Interviewer: The binder covers a patch of strands and neighbouring loops on an SH3 domain-containing protein from Actinomycetes. It is a helical minibinder of 82 residues.

The target, possibly one domain of the full protein: MRALAAKLTLATVSVALLGGPAHAQVGRDAAGVPGRFVADTEIVAAPGGAVVGMGRNGQRVTINCQAADRNWWHLNAPEAAGWVWQPGQVLREYGTPEPRIC

The starting binder: MLKDVIERKLLRRLRRAGLKPEEEAPAEIRRQALKVVAAQGSPDGLSRAGKRRFYRRMERLIDSVFDVEIDSYLAHKARQQQ

Folding the sequences together gives this model.
Amino acid sequence: MRALAAKLTLATVSVALLGGPAHAQVGRDAAGVPGRFVADTEIVAAPGGAVVGMGRNGQRVTINCQAADRNWWHLNAPEAAGWVWQPGQVLREYGTPEPRIC
Amino acid sequence: MLKDVIERKLLRRLRRAGLKPEEEAPAEIRRQALKVVAAQGSPDGLSRAGKRRFYRRMERLIDSVFDVEIDSYLAHKARQQQ
């Protein structure tokens, strides 16, 4: 019984870092949707996540995209970029399209 | 109740801006305000003081919505007339 306990160190996948070529998907190249806060609002790193900044009532933002539930919008605001729970807190400016799904 | 608040505040702002309530954009702005307020839930389980606080918050929210929507509509309209 000649077992070669060749313990292969397997680094699978870790080499597949092809760059998120991912690439900039279309959304990054499209103009965002202008909007404004209508209330003082927490900006979070992920839906339900840690606060990374605040939006202030009246501040203008650029809305990049929205989550599939359409309630979390990803946006750039003066203090931070991140996610906002949109109902009652942020609106698109008049005449602008609905943000795309991310 | 909140519908009446929305109607009164909208009409006052439209009058100041020289806009007519029967135009398409004012009607859309009214619908948007109703939607925003409906998303805030119901005050039905609150104490009397809680209800007063809720309705005060709704009035401030309605004012903010109209500041955003009417201002951006007037800017949009001005761009289209150039």
């Amino acid at each position: 019984m000649r077992a070669l306990a060749a313990k292969l160190t397997l680094a699978t996948v870790s080499v597949a870092l092809l760059g998120g070529p991912a690439h900039a998907q279309v959304g990054r190249d499209a103009a965002g949707v202008p909007g404004r806060f209508v209330a003082d609002t927490e900006i979070v790193a992920a839906p339900g996540g840690a606060v990374v900044g605040m939006g202030r009532n009246g501040q203008r933002v650029t809305i990049n995209c929205q989550a599939a539930d359409r309630n979390w919008w990803h946006l750039n605001a003066p203090e931070a970029a991140g996610w906002v729970w949109q109902p009652g807190q942020v609106l698109r400016e008049y005449g602008t399209p609905e943000p795309r799904i991310c | 109740m909140l519908k009446d608040v929305i109607e009164r505040k909208l009409l006052r702002r439209l009058r100041r801006a020289g806009l007519k309530p029967e135009e398409e954009a004012p009607a859309e702005i009214r619908r948007q305000a109703l939607k925003v307020v409906a998303a805030q839930g119901s005050p039905d389980g609150l104490s009397r003081a809680g209800k007063r606080r809720f309705y005060r918050r709704m009035e401030r929210l309605i004012d903010s919505v109209f500041d955003v929507e009417i201002d951006s509509y007037l800017a949009h309209k001005a761009r289209q007339q150039q």

What kind of evidence do we have?

Designer: The structures and every effect on binding are computed predictions, with nothing measured.

Interviewer: What does V65Y do? The binder's Val65, on helix 3, rests against the target's Leu91.

Designer: Predicted affinity falls sharply, and no reliable bound arrangement emerges. A tyrosine ring is probably too large for the space valine fills.

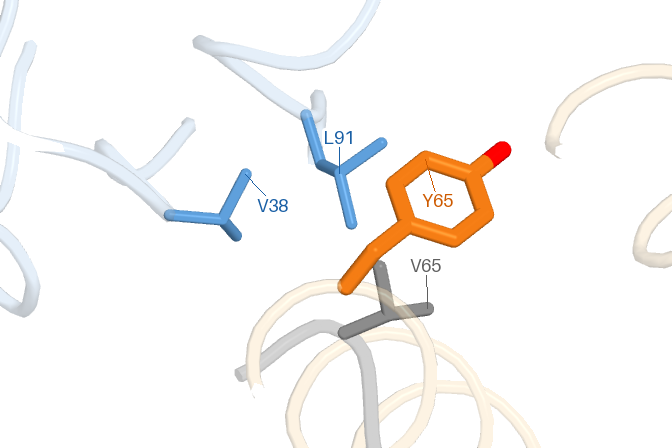
V65Y beside target Val38 and Leu91, with the old side chain gray, the new one orange and target residues blue. Each close-up shows one of several predicted models, with close polar atoms joined by dashes; only those that persist from model to model count as bonds in the text.

Interviewer: And A25W+E69M? Ala25, on helix 2, touches target Tyr94, while Glu69, on helix 3, lies against target Leu91.

Designer: The modelled interaction gets stronger, making this the best design so far. Both new residues keep those partners, and binder Ser72 gains a hydrogen bond to target Glu93. Methionine plausibly suits a leucine better than a charged glutamate does, though either mutation could be responsible.

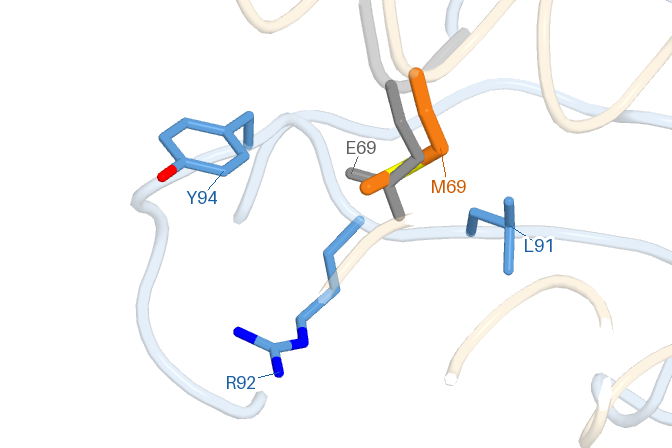
E69M with target Leu91, Arg92 and Tyr94.

Interviewer: On that background, W25L+S64K changes the tryptophan on target Tyr94 and a helix 3 serine that hydrogen-bonds to the target's Asn57 and Val38 backbone.

Designer: Predicted affinity drops steeply, with no dependable placement of the binder. I suspect that lysine is too long to reproduce serine's close hydrogen bonds, but its effect isn't isolated.

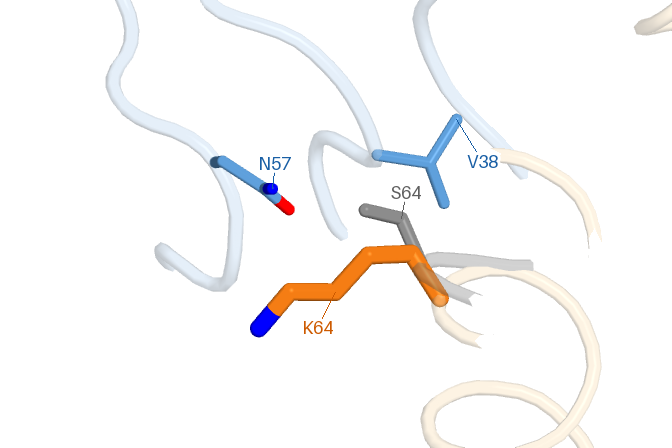
S64K with target Val38 and Asn57.

Interviewer: What about S72R? This helix 3 serine hydrogen-bonds to the target's Glu93 and Tyr94 backbone.

Designer: The modelled interaction is far weaker, and the complex becomes uncertain. Arginine might seem a natural partner for glutamate, but this spot apparently needs a small side chain that fits near the target's backbone.

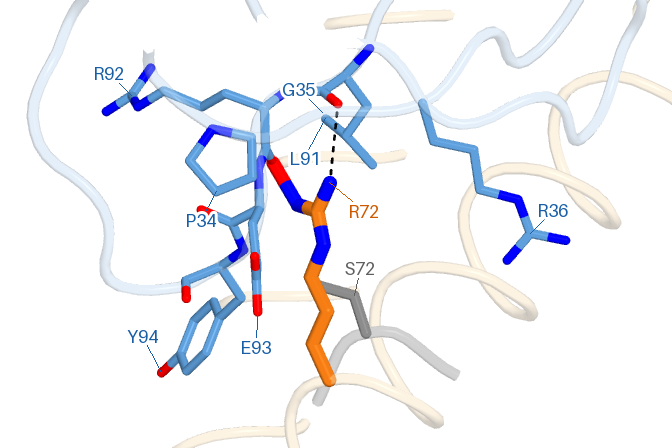
S72R amid target residues including Arg36, Glu93 and Tyr94.

Interviewer: Q32H alters a helix 2 glutamine that only grazes target Leu91.

Designer: Predicted affinity falls. The binder's His32 and Val68 both settle against that leucine, so the added contacts don't explain the loss.

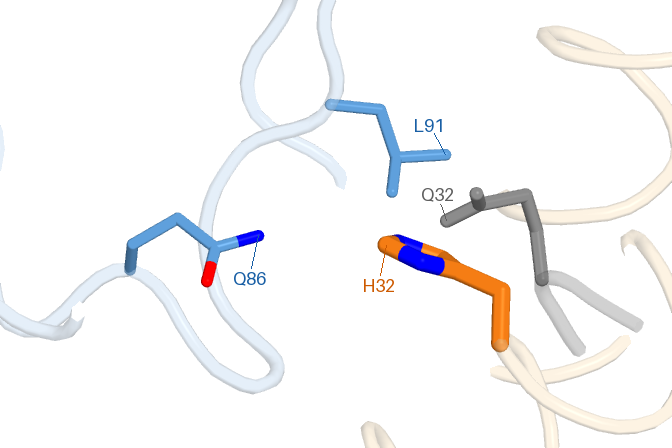
Q32H with target Gln86 and Leu91.

Interviewer: In V36L+D71Q, the binder's Val36, on helix 2, touches target Gly88, and its Asp71, on helix 3, forms salt bridges with target Arg36 and Arg60.

Designer: There is a large fall in predicted affinity, and no trustworthy pose. Glutamine lacks the charge for those bridges, and leucine may crowd the glycine's loop. Either could do the damage.

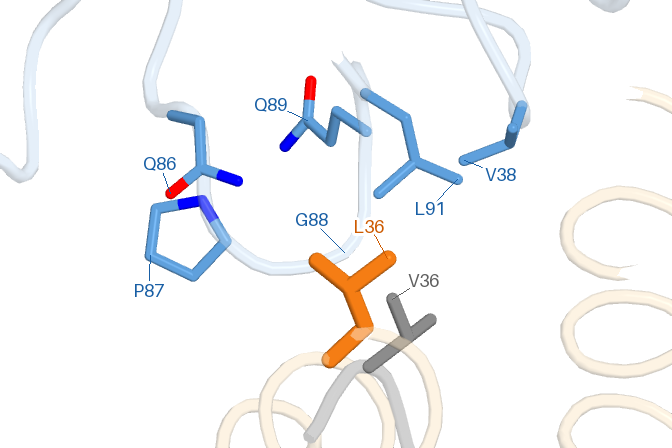
V36L near target Pro87, Gly88 and Leu91.

Interviewer: How does V65H fare? The valine now sits against both Val38 and Leu91 of the target.

Designer: The modelled interaction weakens greatly, leaving the binder's position unresolved. Like tyrosine, histidine brings a ring with polar atoms to a spot that seems to favor a compact aliphatic group.

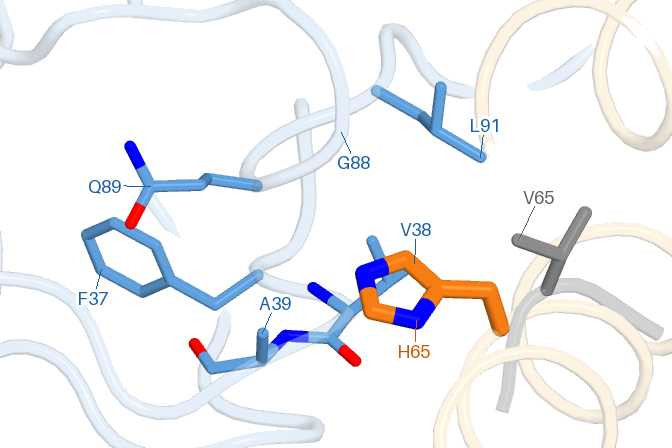
V65H laid onto the earlier design's pose, near target Val38, Gly88 and Leu91.

Interviewer: W25L+V36S replaces the tryptophan on target Tyr94 and the valine on target Gly88.

Designer: Predicted affinity rises, and both mutations carry forward. Binder Leu25 keeps the tyrosine contact, while Ser36 only brushes target Gly88 and Leu91. Binder Ser72 loses its hydrogen bond to target Glu93 but now leans on the tyrosine. Smaller side chains may let helix 2 sit more comfortably, though I can't divide the credit.

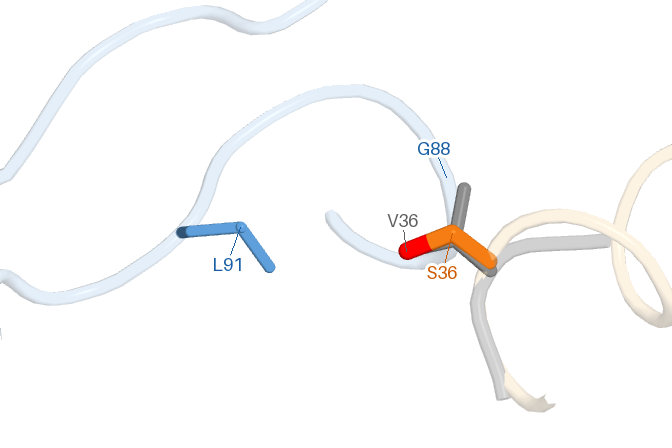
V36S with target Gly88 and Leu91.

Interviewer: L25A turns that leucine, lying on target Tyr94, back into alanine.

Designer: The modelled interaction strengthens, so this becomes the best design so far. Alanine still reaches the tyrosine, although binder Ser72 stops packing against it. A methyl group appears to be enough here, which casts doubt on tryptophan's part in the earlier gain.

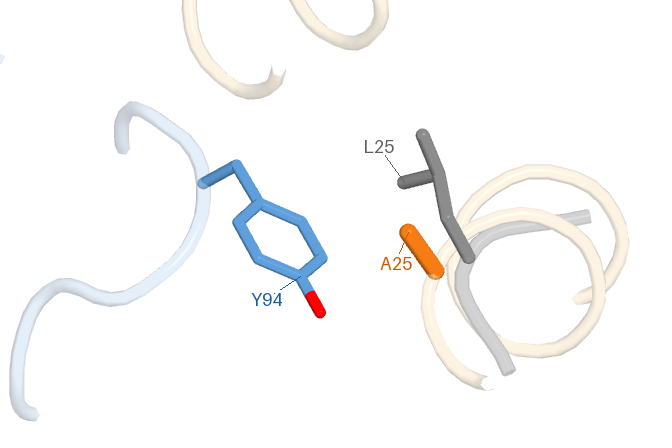
L25A beside target Tyr94.

Interviewer: What of S36H+A39I? On helix 2, Ser36 skims target Gly88 and Leu91, and Ala39 meets target Pro87.

Designer: Predicted affinity falls a long way. The histidine contacts the glycine and the isoleucine the proline. Binder Val68 gains target Leu91, but Val65 loses target Val38. Added bulk against this loop may shift how helix 3 sits.

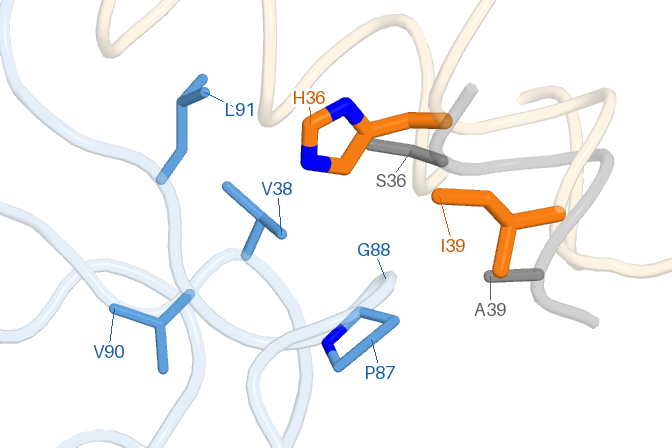
S36H+A39I with target Val38, Pro87, Gly88 and Leu91.

Interviewer: E28F+H76I changes Glu28 on helix 2 and His76 on helix 3, both touching target Tyr94.

Designer: The result is a much weaker modelled interaction, without a convincing bound structure. Both replacements are more hydrophobic, so shape or polarity may matter more around this tyrosine than greasiness alone.

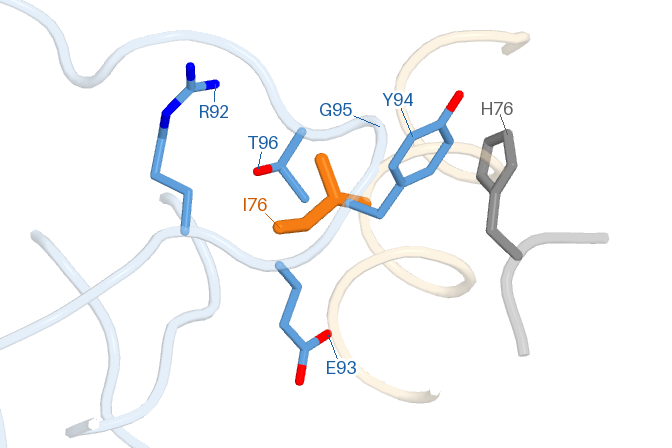
H76I laid onto the earlier design's pose, near target Glu93, Tyr94 and Gly95.

Interviewer: And Q32N+H76Y? Binder Gln32 currently rests on target Leu91, and His76 on target Tyr94.

Designer: Predicted affinity is essentially unchanged, and the pair isn't kept. Asparagine holds the leucine contact, while the new tyrosine touches target Tyr94 and Gly95. One ring may substitute for another at position 76, unless the two mutations offset each other.

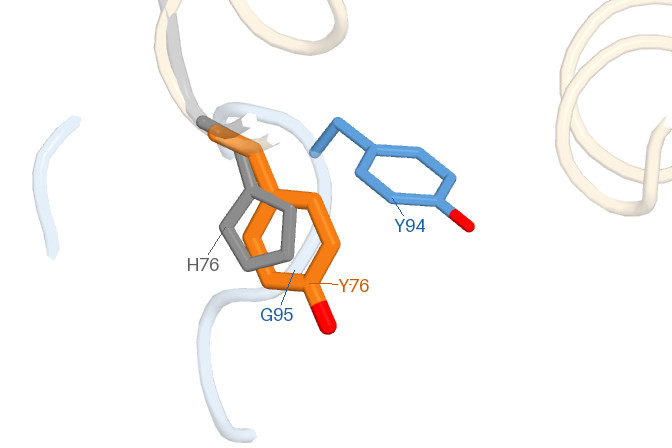
H76Y with target Tyr94 and Gly95.

Interviewer: A25V+Y73L involves two other neighbours of target Tyr94, the binder's Ala25 and, on helix 3, Tyr73.

Designer: The modelled interaction gets far weaker. Leu73 still touches the target tyrosine, and binder Ser72 packs there too, but Val25 has no stable contact. Losing the aromatic partner could be costly, as could a branched side chain at position 25.

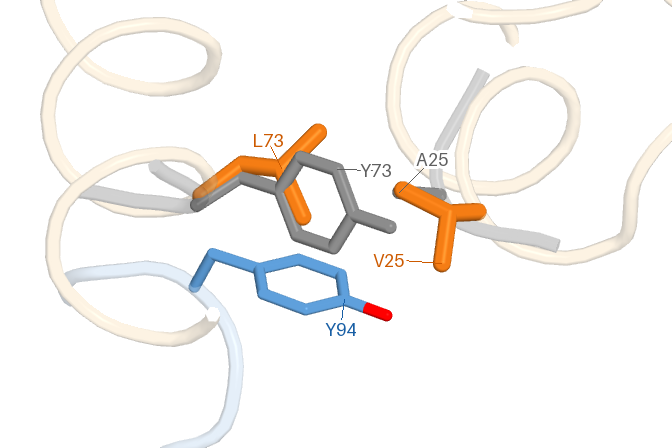
A25V+Y73L around target Tyr94.

Interviewer: What happens with L61R+S72D? On helix 3, Leu61 lies against target Val38, while Ser72 touches target Glu93 and hydrogen-bonds to the Tyr94 backbone.

Designer: Predicted affinity drops heavily. Yet new polar contacts appear: binder Arg61 and Ser64 bond to the backbones of target Gly88 and Val38, and binder Asp72 and Arg79 form salt bridges with target Arg36 and Glu93, respectively. They apparently cannot repay the loss of the leucine's packing, Ser72's backbone bond and binder Glu28's contact with target Tyr94.

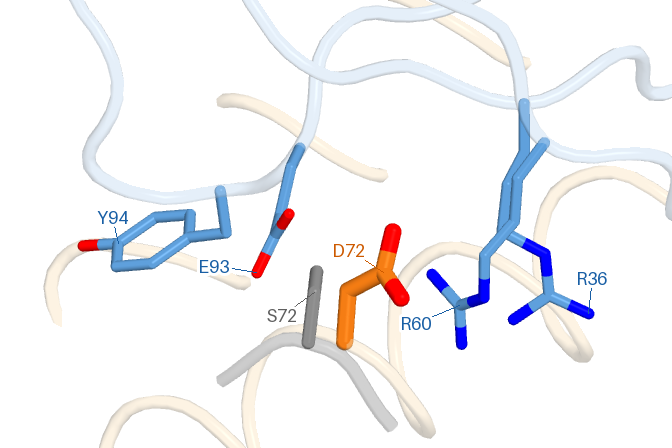
S72D with target Arg36, Arg60, Glu93 and Tyr94.

Interviewer: D67Y+S72T changes that same serine and a helix 3 aspartate that hardly reaches target Arg36.

Designer: This weakens the modelled interaction severely. Tyr67 finds no lasting partner, and Thr72 only grazes target Tyr94, without the backbone bond. Even one extra methyl may be too much at position 72, although the tyrosine could contribute.

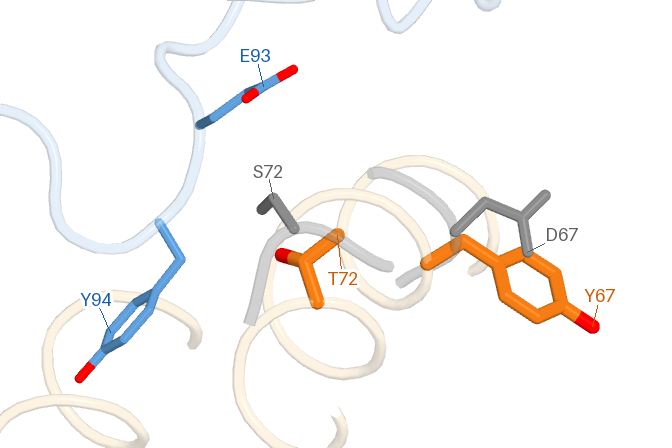
D67Y+S72T with target Glu93 and Tyr94.

Interviewer: What about E28L alone, at the glutamate lying against target Tyr94?

Designer: Predicted affinity falls markedly. Leucine touches the same tyrosine, so the contacts offer no explanation. Glutamate's charge or flexibility may matter, which would also fit the variant with phenylalanine here.

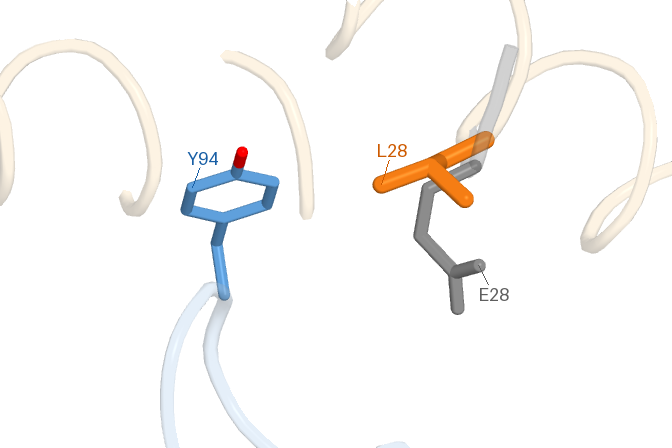
E28L beside target Tyr94.

Interviewer: S36V+H76Y replaces the serine lightly touching target Gly88 and Leu91, and the histidine on target Tyr94.

Designer: The modelled interaction gets weaker. Valine presses on the glycine again, and the tyrosine reaches target Tyr94 and Gly95. Since H76Y appears in a neutral pair, valine is the likelier cause, though that is indirect evidence.

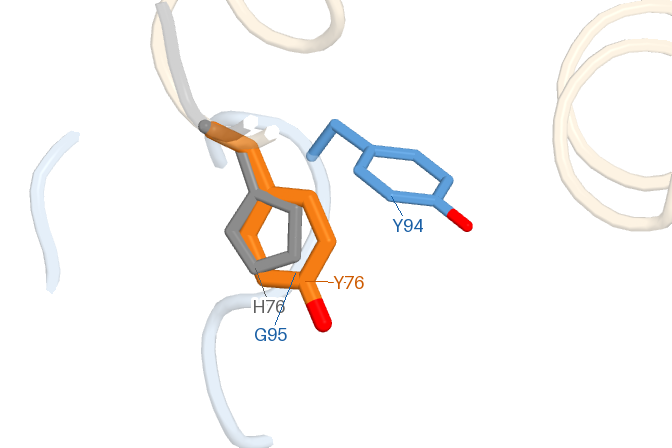
H76Y near target Tyr94 and Gly95.

Interviewer: P26L changes a helix 2 proline with no consistent target contact.

Designer: Predicted affinity rises, and the mutation is kept. Leucine makes no consistent contact either. The only new feature is binder Arg31 approaching target Arg92, and like charges wouldn't explain a gain. Perhaps replacing proline alters the helix beside binder Ala25 and Glu28 favorably.

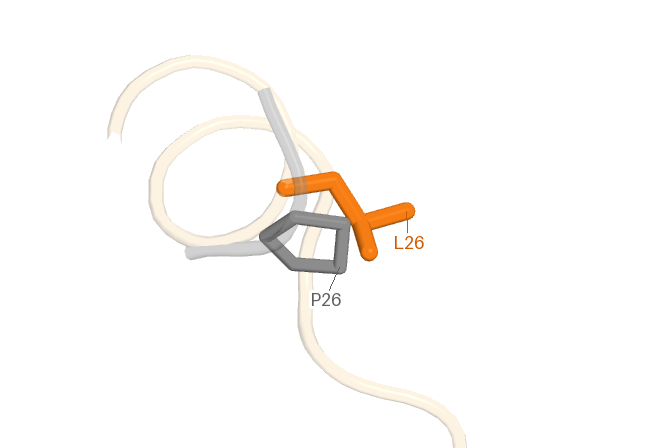
P26L, with no target residue close enough to be drawn.

Interviewer: And M69K+S72V? Binder Met69 lies across target Leu91 and Tyr94, while Ser72 touches target Glu93 and Tyr94 and bonds to the latter's backbone.

Designer: Predicted affinity plunges, and the binder has no well-defined placement. Lysine brings charge to a hydrophobic contact and valine removes the bonding hydroxyl, so both are plausible causes.

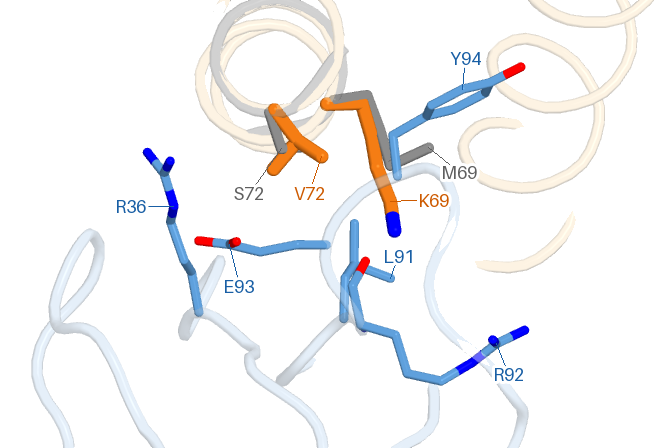
M69K+S72V laid onto the earlier design's pose, near target Leu91, Glu93 and Tyr94.

Interviewer: Which design comes out best overall?

Designer: The one carrying P26L+V36S+E69M. Its modelled interaction is far stronger than the starting binder's, and its interface is predicted with confidence.

Its sequence is: MLKDVIERKLLRRLRRAGLKPEEEALAEIRRQALKSVAAQGSPDGLSRAGKRRFYRRMERLIDSVFDVMIDSYLAHKARQQQ

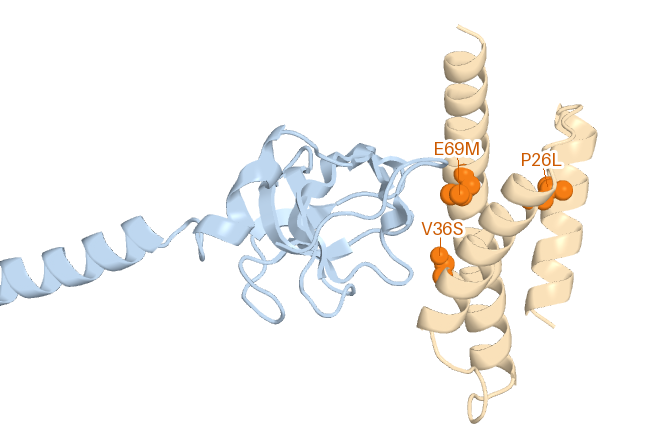
The whole final complex, with the target pale blue, the binder pale orange and side chains that differ from the start as orange spheres.

Interviewer: So what does this target want from a binder?

Designer: The predictions favor a helix 3 that lays aliphatic side chains over the target's Val38 and Leu91, using Leu61, Val65, Val68 and Met69. Position 65 does best as a compact valine, tolerating neither tyrosine nor histidine. Short polar residues flank this patch: binder Ser64 bonds to target Asn57, Asp71 pairs with target Arg36, and Ser72 bonds to the backbone of target Tyr94. Every variant replacing one of those three has much lower predicted affinity, though only Ser72 is ever changed alone.

Around target Tyr94, the favored binder residues are a small Ala25, a glutamate at 28, and rings at 73 and 76. Facing the target's Pro87 and Gly88, small residues at binder positions 36 and 39 appear preferable, on the evidence of paired mutations. Away from direct contact, leucine is favored over proline at 26.

The things to avoid are extra bulk at close contacts, charge in the hydrophobic patch, and trading existing packing and backbone hydrogen bonds for new salt bridges.